# Minibinder design against an Aureimonas DUF3253 protein

An arginine in a surface loop is the landmark of this site on the DUF3253 domain-containing protein from Aureimonas. Its side chain offers both a positive charge and a long surface to pack against. Further arginines make the site distinctly basic, with leucine, methionine, proline and valine supplying nonpolar patches.

Target sequence (possibly one domain of the protein): MSKDIRDRIISMVEERAERPVDPAEIARSLVGSDEKQWRLLMTPIRREAIKLAEKGRVVLLRKGRQIDPADLRGVYRISSAAAAGAGKSASVLPVNQ

Starting minibinder, 83 residues: SIKKIIKYLKKYYKYIKKPKSKKGKRIRKRAVELMAEEDPDVPPDEEFEDWEPEDFFGYVLQWLGIDVAPYSAEEYYELLLNQ

The two are predicted to dock like this:
Amino acid sequence: MSKDIRDRIISMVEERAERPVDPAEIARSLVGSDEKQWRLLMTPIRREAIKLAEKGRVVLLRKGRQIDPADLRGVYRISSAAAAGAGKSASVLPVNQ
Amino acid sequence: SIKKIIKYLKKYYKYIKKPKSKKGKRIRKRAVELMAEEDPDVPPDEEFEDWEPEDFFGYVLQWLGIDVAPYSAEEYYELLLNQ
């Protein structure tokens, strides 16, 4: 399942290049709309998203800004590293740490 | 249940200026315990000890699947009232 989660995170952030992905969207894409089922994936998705961000494969957004995965708290979204880099060159503040 | 989780988040709002008080911590712990009944992978309450209340609200609301954009505790509370 961890590989399936990682693959879905990557595919969804690449498909949504300009729009960050809510982790619940990833959960529903994997197991469907039954909230008892997809809610079970919210913690594993968070864990895999942190690992991918540590490898530079995705970025984690808090309040619209990239955050160090070690400091992830509260509401977050996931974006591709390529889209975040392109956005930074034009308008968005850089990564904190 | 979900309704109980929301009830305890509303109670927790009353302690946003004293989240480290005995009552504030107990209410947060109870909310985490209710989440853990549905998802055993939810972190233990101690993982949230240093979180600002607004971050905890956002975490729970996102976990519930509610589309959250606001970042202040007051804005999260308004969302809870509409659930």
């Amino acid at each position: 399942m961890s590989k399936d989660i990682r693959d879905r995170i990557i595919s969804m952030v690449e498909e949504r290049a300009e729009r960050p992905v809510d982790p619940a969207e990833i959960a529903r894409s994997l197991v469907g709309s039954d909230e008892k089922q997809w809610r079970l994936l919210m913690t594993p998705i968070r864990r895999e998203a942190i690992k991918l961000a540590e490898k530079g494969r995705v970025v984690l957004l808090r309040k619209g800004r990239q955050i160090d995965p070690a400091d992830l708290r509260g509401v977050y979204r996931i974006s591709s590293a390529a889209a975040a880099g392109a956005g930074k060159s034009a308008s968005v503040l850089p990564v904190n740490q | 249940s979900i309704k109980k989780i929301i009830k305890y988040l509303k109670k927790y709002y009353k302690y946003i200026k004293k989240p480290k008080s005995k009552k504030g911590k107990r209410i947060r712990k109870r909310a985490v315990e209710l989440m853990a009944e549905e998802d055993p992978d939810v972190p233990p309450d101690e993982e949230f000890e240093d979180w600002e209340p607004e971050d905890f609200f956002g975490y729970v609301l996102q976990w519930l699947g509610i589309d959250v954009a606001p970042y202040s505790a007051e804005e999260y509370y308004e969302l809870l009232l509409n659930q």

All structures and binding changes here are a computational model's predictions, not observations.

At the start, the binder's fourth helix contacts both the helical part of the site (target Arg39 to Arg46) and the loop carrying the landmark, target Arg73. Binder loops and the fifth helix add to the interface. Each design below makes substitutions in the binder and is compared with the baseline, the best design up to that point.

## 1. V68H and Y71I

Both substitutions lie in the loop after the binder's fourth helix. Val68 packs against target Val75 and hydrogen-bonds through its backbone to target Arg77, while Tyr71 has no lasting contact. The pair is predicted to be neutral, and the starting design remains the baseline. His68 reproduces valine's contacts and Ile71 stays off the target, which may explain the tolerance.

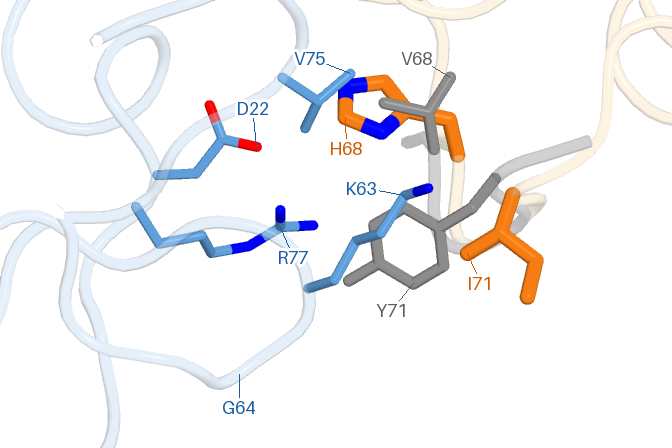
V68H and Y71I near target Val75 and Arg77, with old side chains in gray, new ones in orange and target residues in blue. The close-ups each come from a single predicted structure, whose polar contacts are dashed; some don't hold up in repeat predictions, and the text doesn't count them.

## 2. D50E and L64Y

Binder Asp50, in a loop, and Leu64, in the fourth helix, make backbone hydrogen bonds to target Arg73 and Arg39, respectively. Predicted affinity is about the same after the substitutions, and neither is kept. Glu50 preserves both the bond and the negative charge. Tyr64 trades its bond for packing on target Arg39, possibly an even exchange.

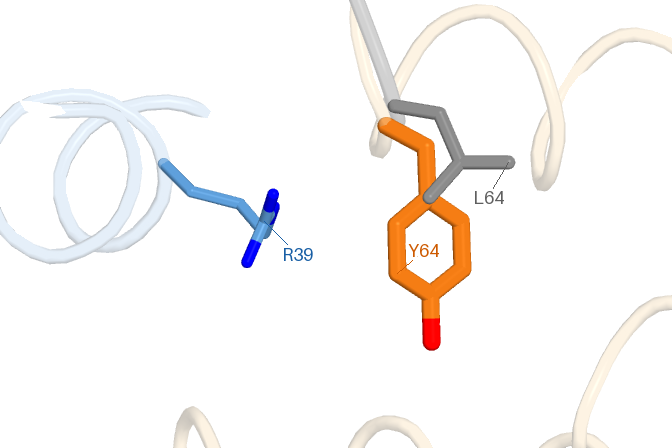
L64Y beside target Arg39.

## 3. D39A and D41N

These aspartates share a binder loop. Asp39 lies against target Leu40 and hydrogen-bonds to target Thr43, on which Asp41 also rests. The modelled interface improves, and this design becomes the baseline.

Ala39 still touches target Leu40, though its bond to Thr43 is gone. Asn41 hydrogen-bonds to the backbone of Leu40 and, through its own backbone, to Thr43. An amide can donate a hydrogen bond where a carboxylate cannot, and alanine is a natural neighbour for leucine. Either could help, and their contributions cannot be separated.

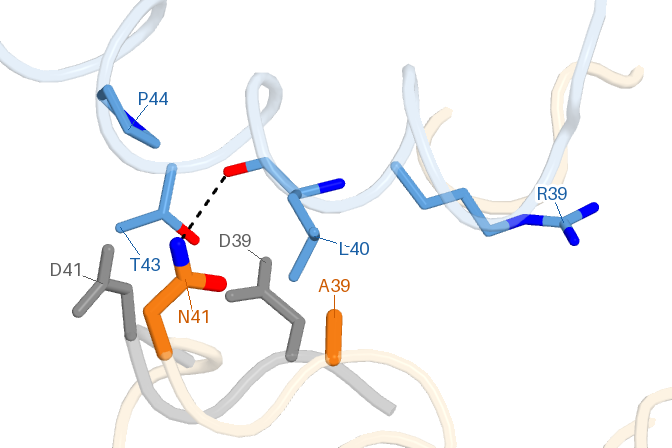
D39A and D41N with target Arg39, Leu40, Thr43 and Pro44.

## 4. W51H

Trp51, in the loop before the binder's fourth helix, packs against target Arg73. With histidine there, the modelled interaction gets weaker, so tryptophan stays. His51 still meets the arginine, but its smaller, more polar ring probably covers it less well. Binder Asn41 also loses its bond to the backbone of target Leu40.

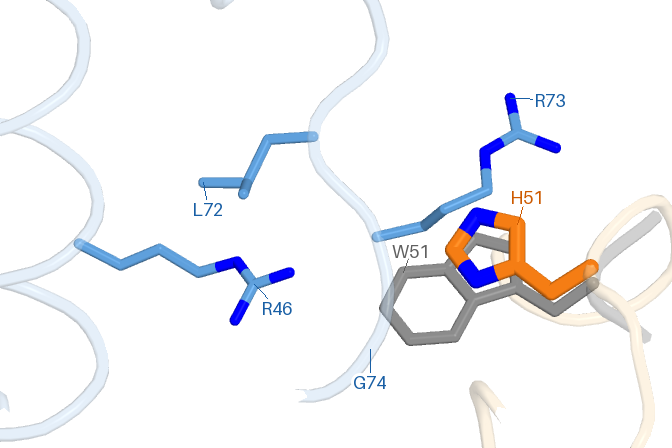
W51H with target Arg46, Leu72, Arg73 and Gly74.

## 5. G24R

Gly24 sits in the binder's second helix and makes no sustained contact with the target. The arginine design ranks higher and takes over as the baseline. Arg24 makes no steady contact either, so the interface offers no explanation. Arginine favors helices more than glycine does and may steady the binder's fold.

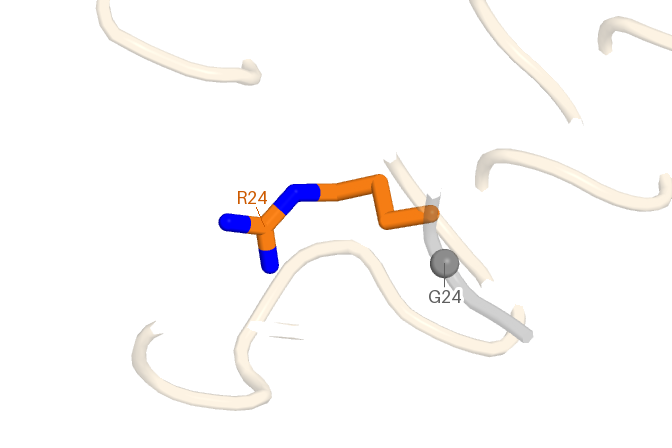
G24R, with no target residue close enough to be drawn.

## 6. E37A and W63Y

Glu37, in the binder's second helix, does not engage the target. Trp63, in the fourth, packs on target Arg39 and Met42 and makes a backbone hydrogen bond to Arg39. The modelled interface deteriorates sharply, and both substitutions are dropped.

Ala37 remains out of contact, and Tyr63 keeps only the packing on target Arg39. Binder Asn41, Pro43 and Trp51 lose contacts too, although binder Glu54 gains a salt bridge to target Lys63. Losing tryptophan's broad ring is a plausible cause, but E37A may share the responsibility.

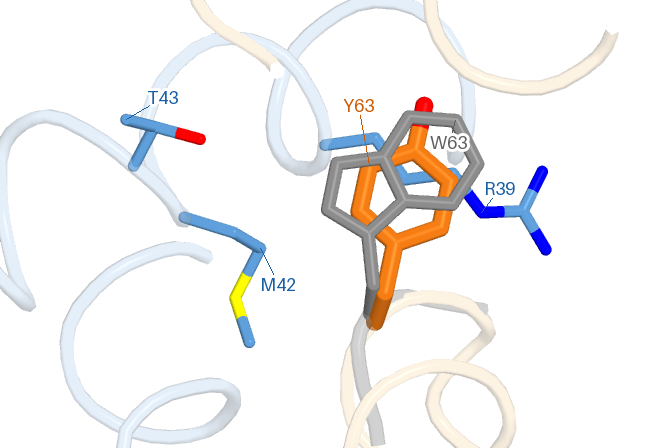
W63Y with target Arg39, Met42 and Thr43.

## 7. Y59A and A69Q

Tyr59, in the binder's fourth helix, leans on target Arg46, while Ala69, in the following loop, has no steady partner. Together the substitutions are predicted to be deleterious, and the baseline stands. Ala59 touches target Gly74 instead of Arg46, Gln69 only grazes target Val75 and Arg77, and binder Asn41 loses its bond to target Leu40. The missing ring or the enlarged loop residue could each account for the decline.

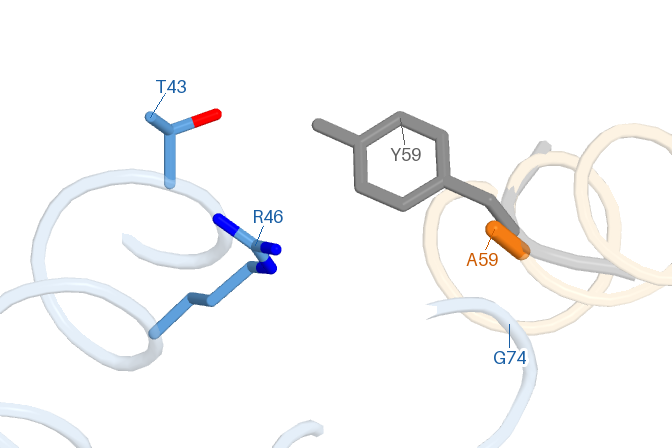
Y59A with target Thr43, Arg46 and Gly74.

## 8. N41W

In the baseline, binder loop residue Asn41 hydrogen-bonds to the backbone of target Leu40 and rests against target Pro44. Predicted affinity is much lower with tryptophan, which is discarded. The model cannot place this variant reliably, so its contacts are unknown. A bulky ring may not fit where the compact amide approaches the target backbone.

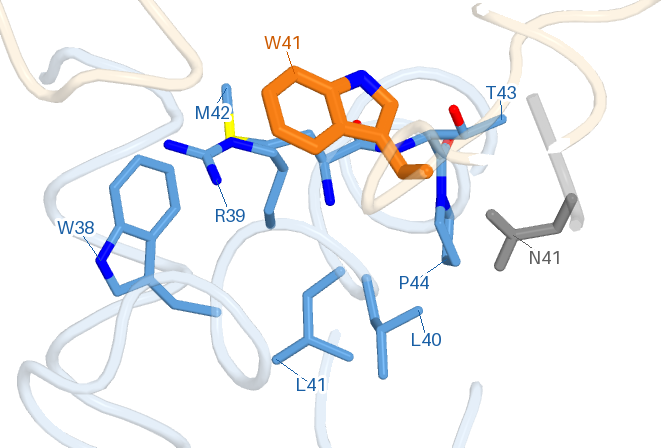
N41W laid onto the earlier design's pose, beside target Trp38 through Pro44.

## 9. L64W

Leu64, in the binder's fourth helix, makes a backbone hydrogen bond to target Arg39. The tryptophan design ranks lower and is set aside. Trp64 keeps the bond and adds packing on the arginine, but binder Ile2, Ala39 and Trp51 lose their contacts with target Arg39, Leu40 and Gly74, respectively. Since tyrosine was tolerated here alongside D50E, the larger double ring may be just enough to displace its neighbours.

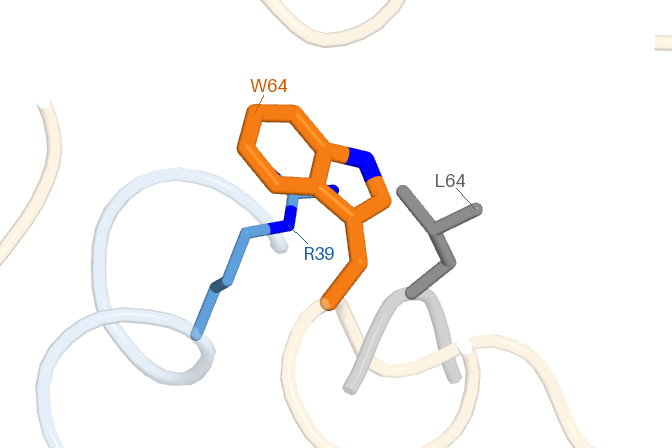
L64W beside target Arg39.

## 10. V42A

Val42, a binder loop residue next to Asn41, only brushes target Thr43. Alanine is predicted to be strongly deleterious, and valine is retained. No reliable binding pose emerges for the variant. So light a contact hardly explains the loss, and valine's branched side chain may instead help shape the loop.

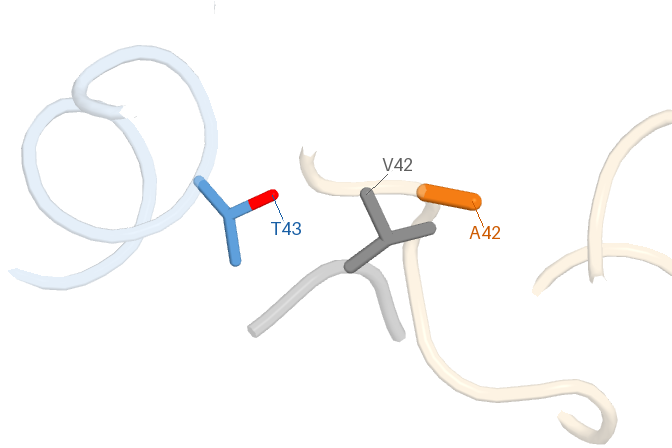
V42A near target Thr43.

## 11. Y76R

Binder Tyr76, in the fifth helix, makes only glancing contact with target Val75 in the baseline. With arginine, the modelled interaction gets much stronger, and this design is the new baseline. Arg76 packs on the valine, and binder Ala69 settles against target Arg77. No new salt bridge accounts for the gain. Arginine's flexible chain may fit against the valine better than a rigid ring, letting the nearby binder loop draw in.

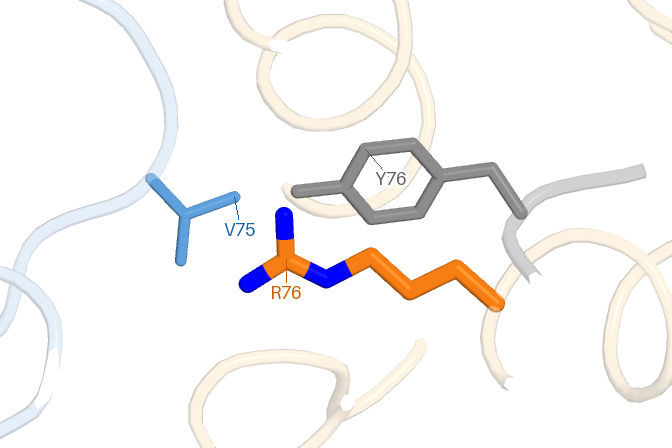
Y76R beside target Val75.

## 12. R76F

Binder Arg76 packs against target Val75 from the fifth helix. The phenylalanine design ranks far lower, so arginine stays. Phe76 also meets the valine, but binder Ala69 leaves target Arg77 and binder Gln62 loses a hydrogen bond to target Asp22. Both aromatic residues trail arginine, suggesting that its flexibility or charge matters more than hydrophobic contact alone.

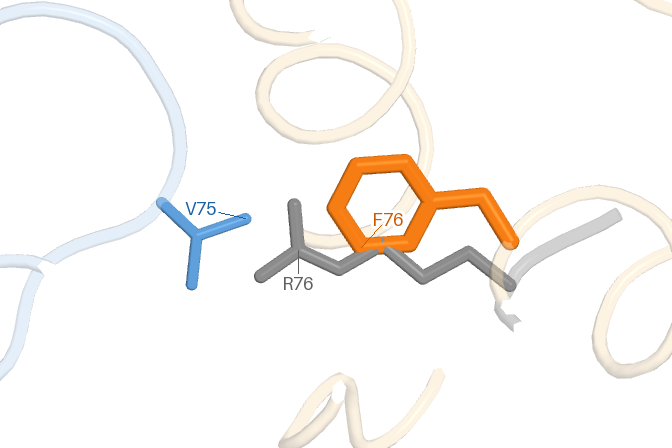
R76F beside target Val75.

## 13. W51A

Binder loop residue Trp51 now lies across target Arg73 and Gly74. The modelled interface deteriorates greatly with alanine, and the baseline is unchanged.

Ala51 touches only the arginine. Binder Asp50 loses its backbone bond to that residue, and binder Ala39 and Pro43 lose their packing. New contacts from binder Pro40, Glu54 and Asp55 do not compensate. The order of tryptophan, then histidine, then alanine suggests that broad coverage of the target loop matters.

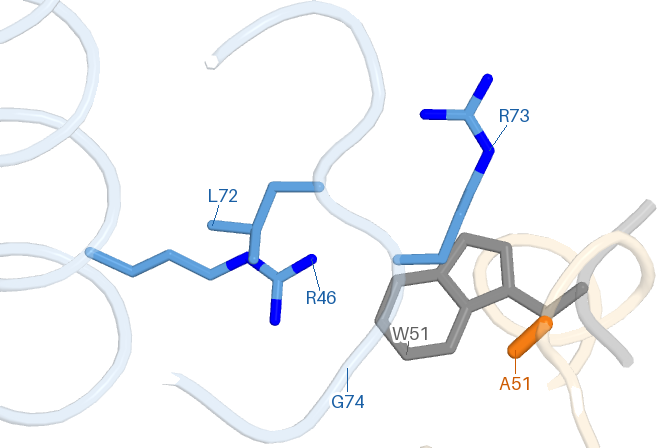
W51A with target Arg46, Leu72, Arg73 and Gly74.

## 14. V42L

Leucine replaces binder Val42, the loop residue that skims target Thr43. Predicted affinity is lower, and the substitution is not adopted. Leu42 touches the threonine just as lightly, while binder Pro43 loses its packing there and binder Asp50 loses its backbone bond to target Arg73. With both smaller and larger residues faring worse, the loop seems to depend on valine's particular shape.

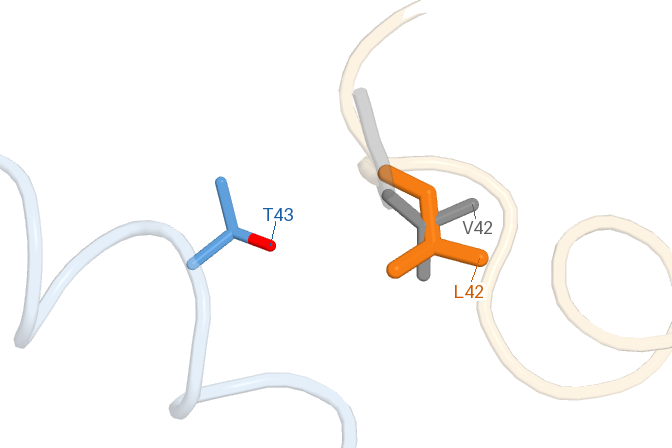
V42L near target Thr43.

## 15. I2V and P43K

Ile2, in the binder's first helix, packs on target Arg39, and binder loop residue Pro43 packs on target Thr43. The modelled interaction gets much weaker, and neither substitution is carried forward. Val2 has no steady contact, and Lys43 merely grazes target Asp71. The shorter side chain, the loss of proline's rigidity or both could be responsible.

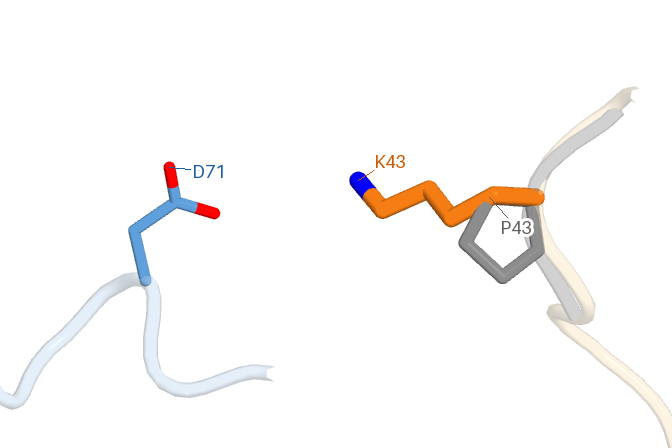
P43K near target Asp71, with the old binder laid onto the new pose.

## 16. D55W

Asp55, in the binder's fourth helix, forms a salt bridge with target Arg62 and packs against target Arg73 and Gly74. Tryptophan is predicted to be deleterious, so aspartate remains. Trp55 keeps only the contact with Arg73, and binder Arg76 ends up near the similarly charged target Lys63. Packing probably cannot replace a negative charge in such basic surroundings.

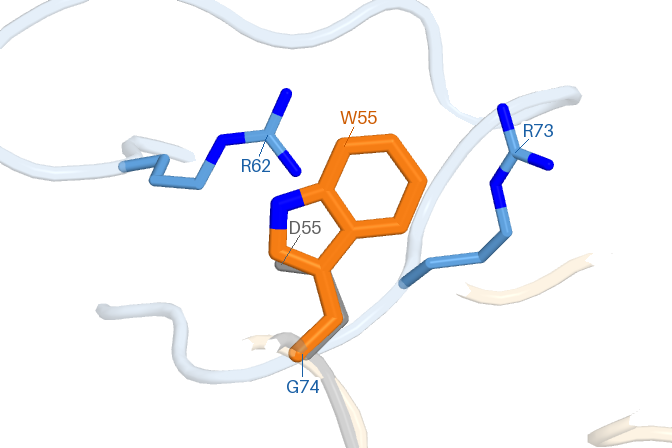
D55W with target Arg62, Arg73 and Gly74.

## 17. A69I

Binder loop residue Ala69 rests against target Arg77. The isoleucine design ranks much lower and is dropped. Ile69 touches target Val75 as well as Arg77, but binder Arg76 loses its packing on the valine and binder Gln62 loses its bond to target Asp22. Extra bulk appears to crowd out better contacts, which also fits the decline when glutamine was introduced with Y59A.

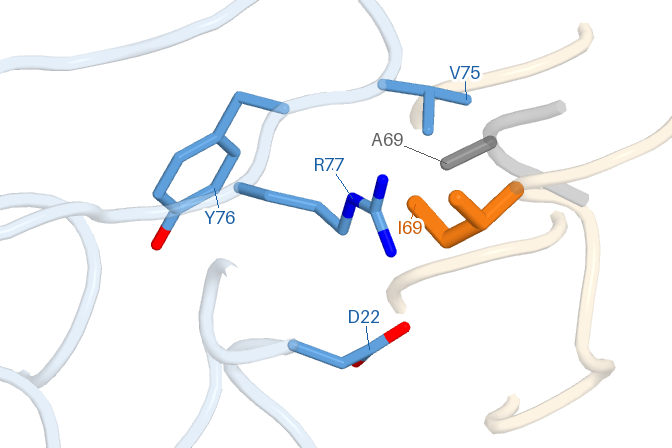
A69I with target Asp22, Val75, Tyr76 and Arg77.

## 18. N41H

From its binder loop, Asn41 hydrogen-bonds to the backbone of target Leu40 and makes a backbone bond to target Thr43. The modelled interface deteriorates with histidine, and asparagine is kept. His41 simply packs on the threonine. Binder Pro43 loses its packing and binder Trp63 its bond to target Arg39, though binder Gln62 gains contact with target Tyr76. As with tryptophan, a ring seems a poor substitute for the small amide.

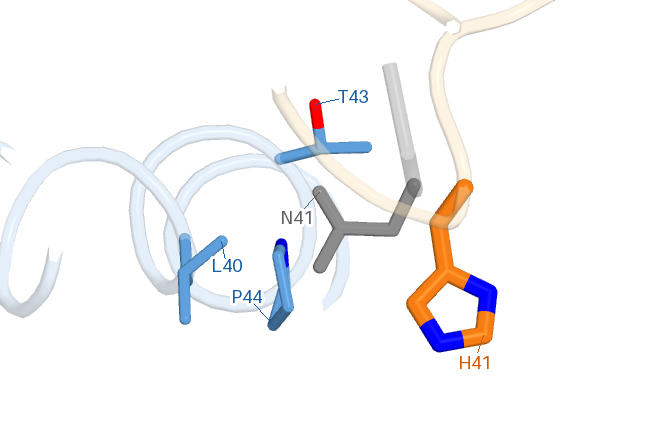
N41H with target Leu40, Thr43 and Pro44.

## The best design and what the target favors

Design 11 is the best overall, carrying G24R, D39A, D41N and Y76R. It ranks far higher than the start, and its interface is predicted with confidence.

Final sequence: SIKKIIKYLKKYYKYIKKPKSKKRKRIRKRAVELMAEEAPNVPPDEEFEDWEPEDFFGYVLQWLGIDVAPYSAEERYELLLNQ

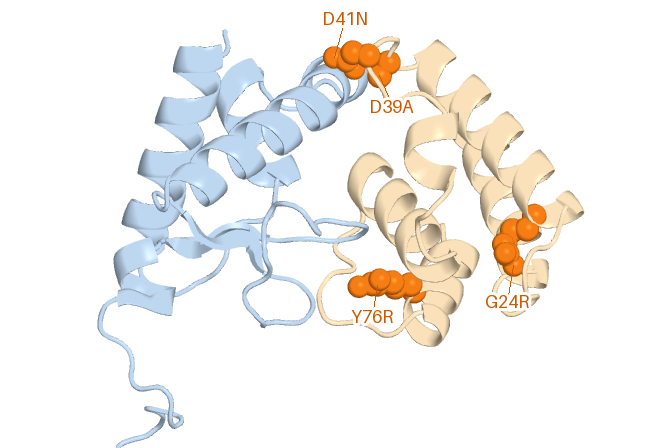
The final complex, with the target in pale blue, the binder in pale orange and side chains that differ from the start as orange spheres.

Around target Arg73 and Arg62, the predictions favor a broad aromatic ring flanked by acids. Binder Trp51 covers Arg73 and Gly74, while binder Asp50 and Asp55 form salt bridges with Arg73 and Arg62, respectively.

Along target Leu40 and Thr43, they favor a compact binder loop, with a small amide at position 41 and valine at 42, accompanied by Ala39 and Pro43. Binder Trp63 and Ile2 pack on target Arg39, and binder Tyr59 on target Arg46. These three and Pro43 look worth keeping, although each was changed only as part of a pair.

Near target Val75 and Arg77, the preference is for arginine at binder position 76 and a small residue at 69. Binder Gln62 bonds to target Asp22 and the backbone of target Tyr76, but was never varied. Away from the interface, arginine is favored over glycine at binder position 24.

The predictions argue against shrinking binder Trp51, resizing Val42, or placing rings at binder positions 41 and 76, tryptophan at 55 or 64, or isoleucine at 69. On this target, a larger side chain that gains a local contact can cost more elsewhere in the modelled interface.